A binder to this patch of Rof, a transcriptional antiterminator from Gammaproteobacteria, has to handle charge and grease together. A helix and its neighbouring strands place aspartates and glutamates right beside isoleucines, valines and a methionine. Burying a carboxylate costs it its water, while leaving a nonpolar side chain uncovered wastes a potential contact.

The target sequence: MSSDYTPIACALHDEYEIAVMHLQPLHLCWKEVDGSRGEADVLPVDIEVKNGEEFLVVKLKQADAVKHIRLDRIVSHK

The starting binder, a nanobody: QVQLVESGGGLVQVGGSLRLSCVVSGSISTLLILGWYRQAPGKRREMVADIFLRGSTRYAGSVKGRFTISRDNAKKTSYLQMNNVKPEDTGVYYCRLMRLSSYWGQGTQVTVSS

Predicted starting complex, target first:
């Protein structure tokens, strides 16, 4: 059974690792599973691997909540 | 809790080789950047090498071409292969795990003798 997850480039993955290490705020735009879009200033706090898929774990300022965003669904960061 | 344990330190002659190991244990699912740092007597702790989860590496200029960092993600272990060692490589070597907060090992002594 194939997954629709597509691993991102190593250089981009390294950028997220560095952002997590420095707690560097990012402005993310991403696609939700239901097709809607999210956009927020976030604090990246971890990278998690679950069932072969990779997620950026972020704190969302507007919701004061933690969210797991699959790396291949991130549209832009900065 | 998370623990980092270094091993492999000791006495090595100038020009010789030594391999350090760092095993990460505890309740942790994904390792991110693993690093090696060193501190000589009377000096600040300095970065030696880093390795990213996907295998990219960075080195201090003073060790580039002589030291090689590697990792075995299944064993939660990083390695520092030290070749062509010099007297200035003497010091306590620490491994570091970089996640939400940094975790450090206890250190392993490397002494380069002539």
């Amino acid at each position: 059974m194939s997954s629709d997850y597509t691993p991102i480039a190593c250089a981009l993955h390294d950028e997220y690792e560095i952002a997590v290490m420095h707690l560097q705020p990012l402005h993310l735009c991403w696609k939700e599973v239901d097709g809607s879009r999210g956009e927020a200033d976030v604090l990246p706090v971890d990278i998690e691997v679950k069932n072969g898929e990779e997620f950026l774990v972020v704190k969302l300022k507007q919701a004061d909540a933690v969210k797991h965003i699959r790396l291949d669904r991130i549209v832009s960061h900065k | 809790q998370v623990q980092l344990v270094e091993s492999g330190g000791g006495l090595v002659q100038v020009g010789g080789s030594l391999r350090l190991s760092c095993v990460v244990s505890g309740s942790i699912s994904t390792l991110l950047i693993l690093g090696w740092y060193r501190q000589a007597p009377g000096k600040r702790r300095e970065m030696v090498a880093d390795i990213f989860l996907r295998g990219s590496t960075r080195y201090a200029g003073s060790v580039k071409g002589r030291f090689t960092i590697s990792r075995d993600n299944a064993k939660k272990t990083s390695y520092l292969q030290m070749n062509n060692v010099k007297p200035e490589d003497t010091g306590v070597y620490y491994c570091r795990l970089m996640r939400l907060s940094s975790y450090w090992g206890q250190g392993t002594q490397v002494t380069v003798s002539s």

Numbering runs sequentially along each chain, not by an antibody scheme. All structures and outcomes here come from comparing computer predictions, and none is measured.

At the start, the binder's CDR1 loop covers the target's Glu17, Val20, Met21 and Ile47. CDR2 lies along the helix from Cys10 to Ile18, and CDR3 reaches Met21, Val45 and Asp46. Each round tests one mutation on the working design, the best version so far.

Arginine in place of Ile33, in CDR1, yields a binder predicted to be looser. Isoleucine rests against the target's Glu17 and Met21, whereas the variant has no reliable docked position. A positive charge near a glutamate sounds attractive, but this spot probably suits a compact nonpolar group better. Ile33 stays.

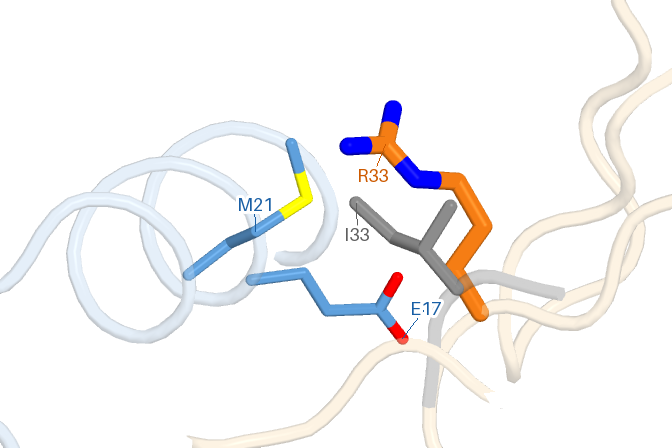
Arginine in place of Ile33 near the target's Glu17 and Met21, with the old side chain gray, the new one orange and target residues blue, as in every close-up. Dashes in these pictures mark polar contacts in a single prediction; the text counts only contacts that most of the models share.

Tyrosine in place of Leu100, in CDR3, has no real effect on predicted binding. Leucine touches the target's Val45, and the tyrosine touches Leu23 instead. Trading one nonpolar contact for another seems to be an even exchange, and leucine is kept.

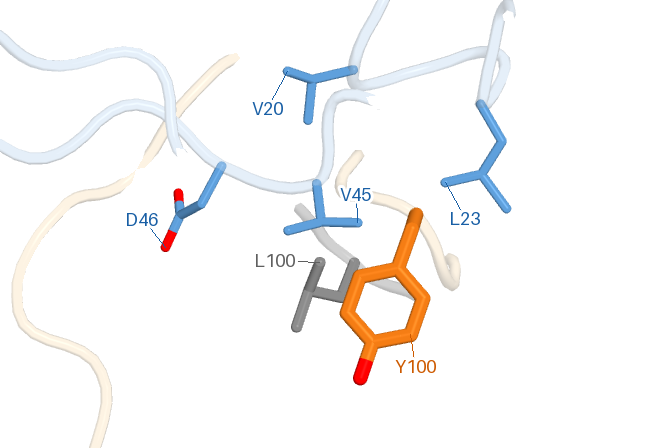
Tyrosine in place of Leu100, with the target's Leu23 and Val45.

With proline in place of Ile33, the target is expected to find the binder a far looser partner. Isoleucine's contacts with the target's Glu17 and Met21 give way to an uncertain pose. Proline restricts the backbone and lacks an amide hydrogen, so it may disturb the loop as well as the packing. It is dropped.

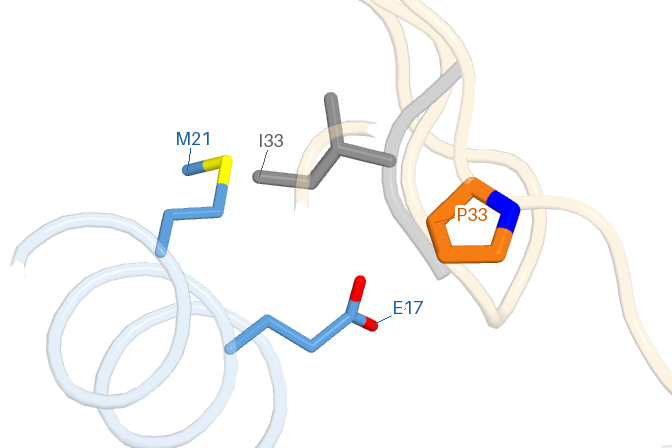
Proline in place of Ile33, with the target's Glu17 and Met21.

Relative to the working design, arginine in place of Leu100 makes an about equivalent binder in the prediction. It keeps the contact with the target's Val45 and adds Leu23, but forms no salt bridge. Its hydrocarbon stem may simply stand in for leucine, which remains.

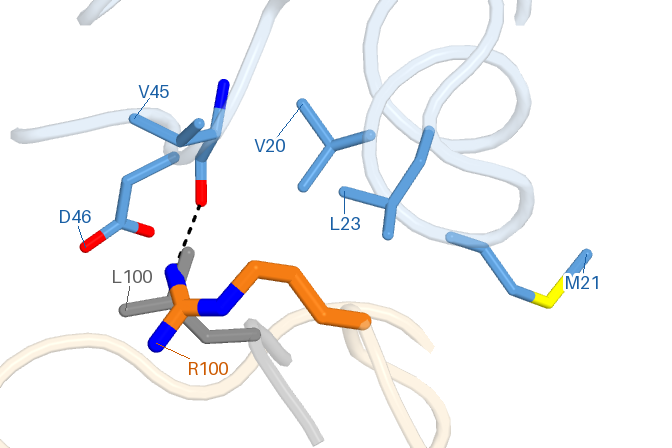
Arginine in place of Leu100, with the target's Leu23, Val45 and Asp46.

With arginine in place of Leu53, in CDR2, predicted engagement of the target intensifies. Leucine lies against the target's His13 and hydrogen-bonds to Glu17 through its backbone. Arginine preserves both contacts, then adds a hydrogen bond to His13 and a salt bridge to the target's Glu54. The binder's Leu32 also gains contact with Glu17. A long stem with a charged tip plausibly suits this acidic edge, and Arg53 joins the working design.

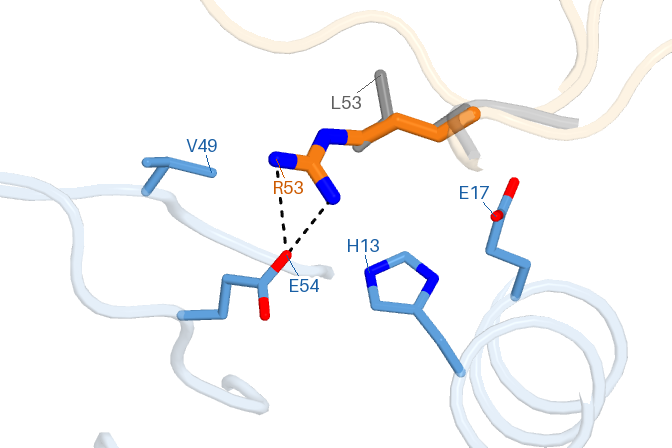
Arginine in place of Leu53, with the target's His13, Glu17 and Glu54.

Lysine in place of Phe52, also in CDR2, gives a much looser binder in the model. The phenyl ring sits against the target's Asp14, Glu17 and Ile18, and with lysine no convincing complex emerges. Despite the two acids, a flexible cation appears to be a poor substitute for a broad, flat surface. Phe52 stays.

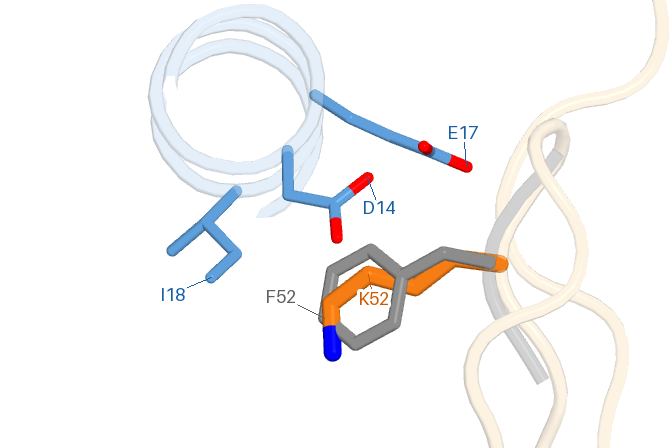
Lysine in place of Phe52, with the target's Asp14, Glu17 and Ile18.

Proline in place of Leu32, in CDR1, greatly weakens predicted binding. Leucine spans the target's helical Glu17 and strand residue Ile47, while the variant cannot be placed with confidence. Proline probably lacks the reach and may also reshape the loop, so leucine is retained.

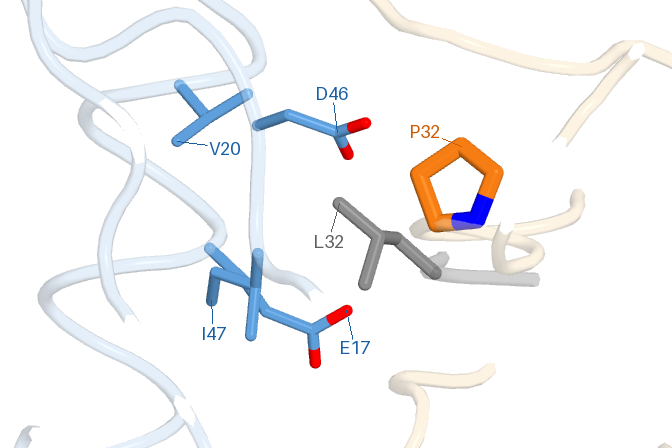
Proline in place of Leu32, with the target's Glu17, Val20 and Ile47.

Put methionine in place of Arg53, and the target should find the binder a looser partner, by prediction. Methionine keeps the backbone bond and packs against the target's His13, Glu17 and Ile47, but loses the hydrogen bond to His13 and the salt bridge to Glu54. Glu17 also loses its contact with the binder's Leu32 and a hydrogen bond from the backbone of Ile33. The extra packing apparently cannot compensate, and arginine stays.

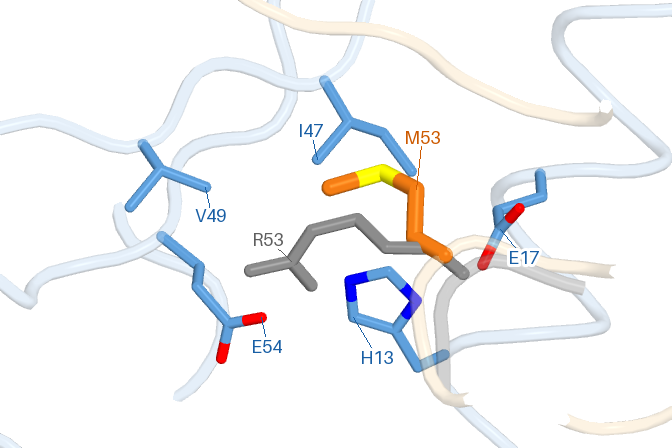
Methionine in place of Arg53, with the target's His13, Glu17, Ile47 and Glu54.

Compared with the working design, glycine in place of Phe52 makes a far poorer predicted binder. No side chain is left to cover the target's Asp14, Glu17 and Ile18, and the docking becomes unreliable. This suggests that the ring is a central support, and it is kept.

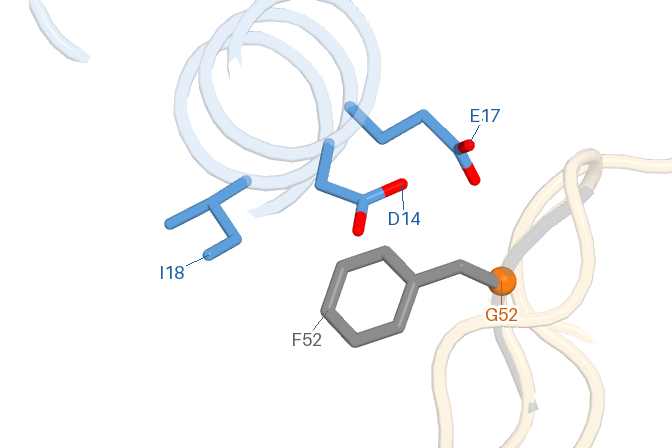
Glycine in place of Phe52, laid onto the earlier design's pose, with the target's Asp14, Glu17 and Ile18.

Serine in place of Leu100 strengthens modelled engagement of the target. In the current working design, leucine touches the target's Leu23 and Val45, while serine touches only Leu23. The contacts do not explain the gain, though a small polar group may fit this spot more easily than the three larger side chains. Ser100 is carried forward.

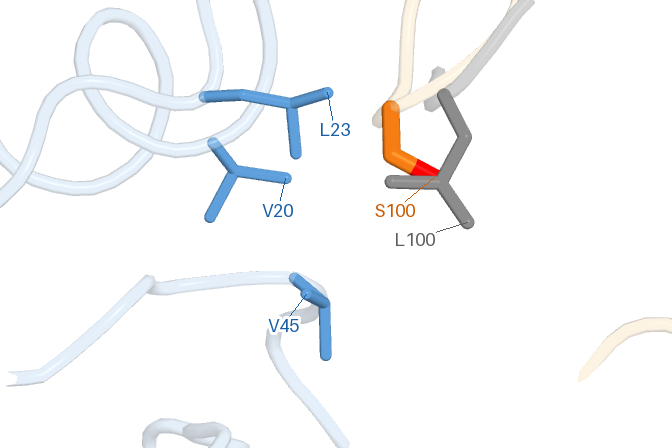
Serine in place of Leu100, with the target's Leu23 and Val45.

Lysine in place of the binder's Arg54, in CDR2, yields a binder computed to be about equal to the working design. Both residues lie against the target's Cys10 and His13 and pair with its Glu54. Lysine gives up a hydrogen bond to the target's Ile8 backbone, and the binder's Arg53 loses its hydrogen bond to His13 and its salt bridge. Keeping a long, positive side chain here seems to be enough, but with no gain Arg54 remains.

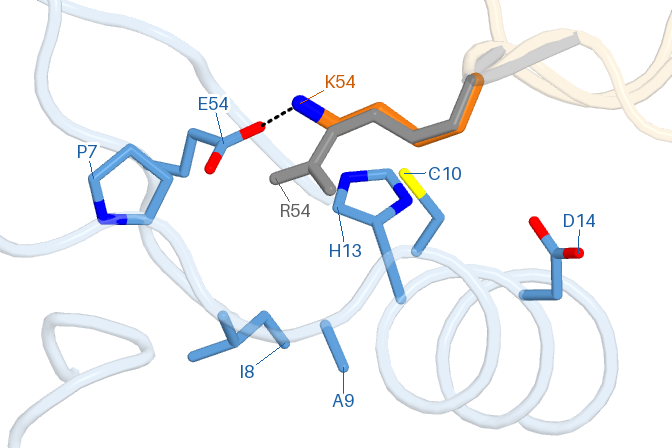
Lysine in place of Arg54, with the target's Ile8, Cys10, His13 and Glu54.

Lysine in place of Arg53 weakens binding in the prediction. It retains the packing on the target's His13, the backbone bond to Glu17 and the salt bridge to Glu54, losing only the hydrogen bond to His13. That bond vanished without penalty in the previous round, so it is an incomplete explanation. Arginine's flat guanidinium group may offer a fit that charge alone does not, and it stays.

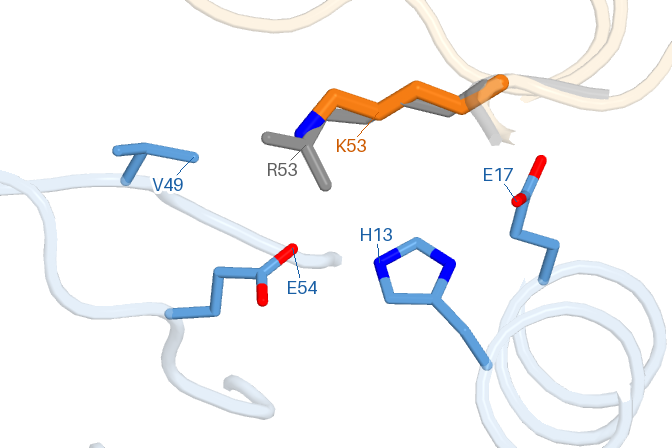
Lysine in place of Arg53, with the target's His13, Glu17 and Glu54.

If tyrosine goes in place of Phe52, the target is predicted to meet a much looser partner. The ring still contacts the target's Asp14, Glu17 and Ile18, although the binder's Thr30 loses a hydrogen bond to the backbone of the target's Val49. These changes hardly account for so large a drop. Perhaps the added hydroxyl is awkward to accommodate and shifts the binder. Phenylalanine is retained.

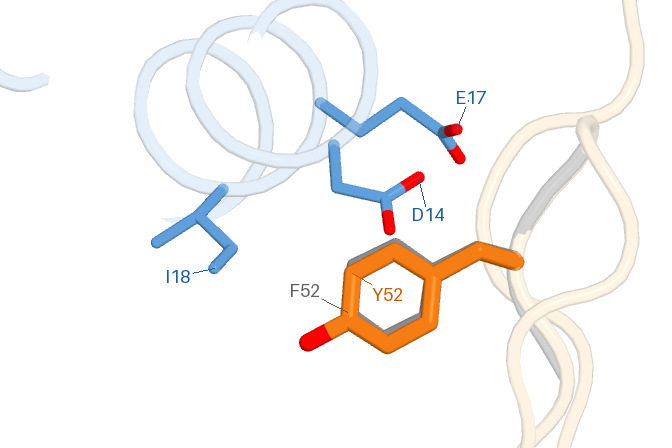
Tyrosine in place of Phe52, with the target's Asp14, Glu17 and Ile18.

Against the working design, isoleucine in place of Arg54 makes a far poorer binder in the model. Arginine reaches the target's Ile8, Cys10, His13 and Glu54, but the variant has no dependable pose. Since lysine is tolerated, the likely problem is the loss of length and positive charge. Arg54 stays.

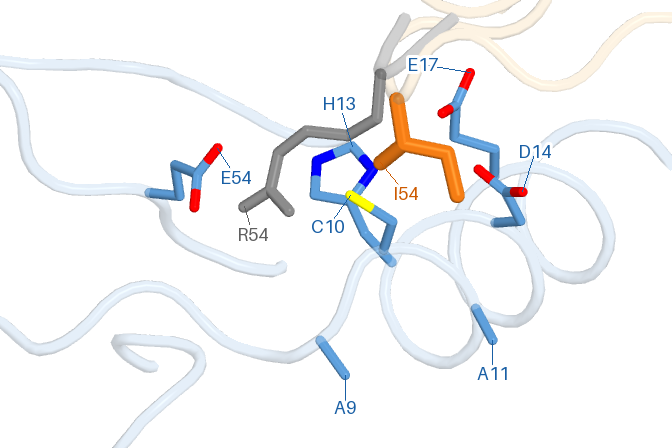
Isoleucine in place of Arg54, laid onto the earlier design's pose, with the target's Cys10, His13 and Glu54.

With threonine in place of Arg99, in CDR3, computed engagement of the target grows stronger. Arginine forms a salt bridge with the target's Asp46, whereas threonine only grazes Val20 and Met21. The backbone bond from the binder's Ile33 to Glu17 also goes, as do Arg53's hydrogen bond to His13 and its salt bridge. These losses leave the improvement unexplained, though a shorter side chain might let CDR3 settle more comfortably. Thr99 enters the working design.

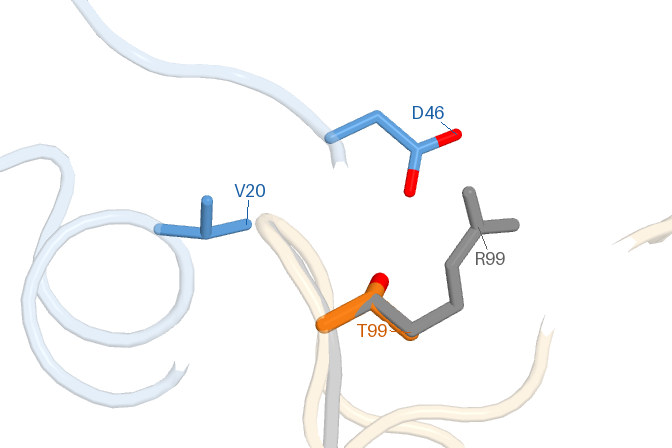
Threonine in place of Arg99, with the target's Val20 and Asp46.

Threonine in place of Ser56, in CDR2, leaves the binder essentially equivalent in predicted strength. Either hydroxyl hydrogen-bonds to the target's Asp14, and the extra methyl group seems to add nothing. Serine is kept.

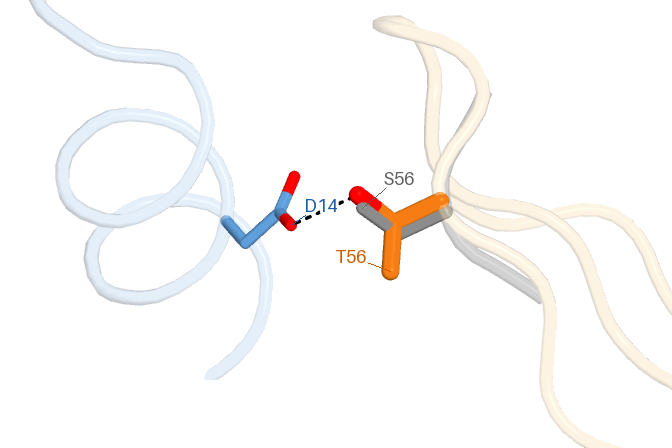
Threonine in place of Ser56, with the target's Asp14.

The best design overall carries Arg53, Thr99 and Ser100. It is predicted to bind far better than the starting nanobody, with a confidently modelled interface.

Its sequence: QVQLVESGGGLVQVGGSLRLSCVVSGSISTLLILGWYRQAPGKRREMVADIFRRGSTRYAGSVKGRFTISRDNAKKTSYLQMNNVKPEDTGVYYCRLMTSSSYWGQGTQVTVSS

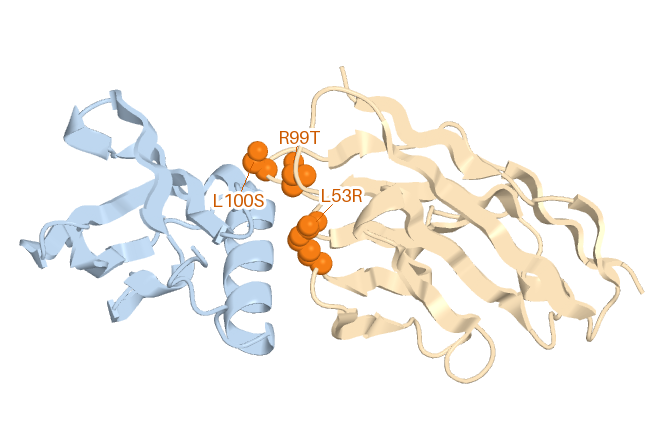
The final complex, with the target pale blue, the binder pale orange and the side chains that differ from the start as orange spheres.

The predictions favor a binder that covers this target's helix with nonpolar side chains, even where the helix is acidic. That means Phe52 over the target's Asp14, Glu17 and Ile18, Ile33 over Glu17 and Met21, and Leu32 across Glu17, Val20 and Ile47. They disfavor proline at binder positions 32 and 33, positive charge at 33 or 52, and glycine or even tyrosine at 52.

Positive charge is favored toward the target's His13 and Glu54. Binder position 54 accepts arginine or lysine but not isoleucine, while 53 prefers arginine to leucine, methionine or lysine, even though its salt bridge is absent from the final model. Either serine or threonine at 56 serves the target's Asp14.

In CDR3, the predictions favor small polar residues at 99 and 100, with no need for a salt bridge to the target's Asp46. In the final model, the binder's Ser100 touches the target's Leu23 and Val45 and hydrogen-bonds to the Val45 backbone, and the larger side chains tried there are predicted to offer no advantage.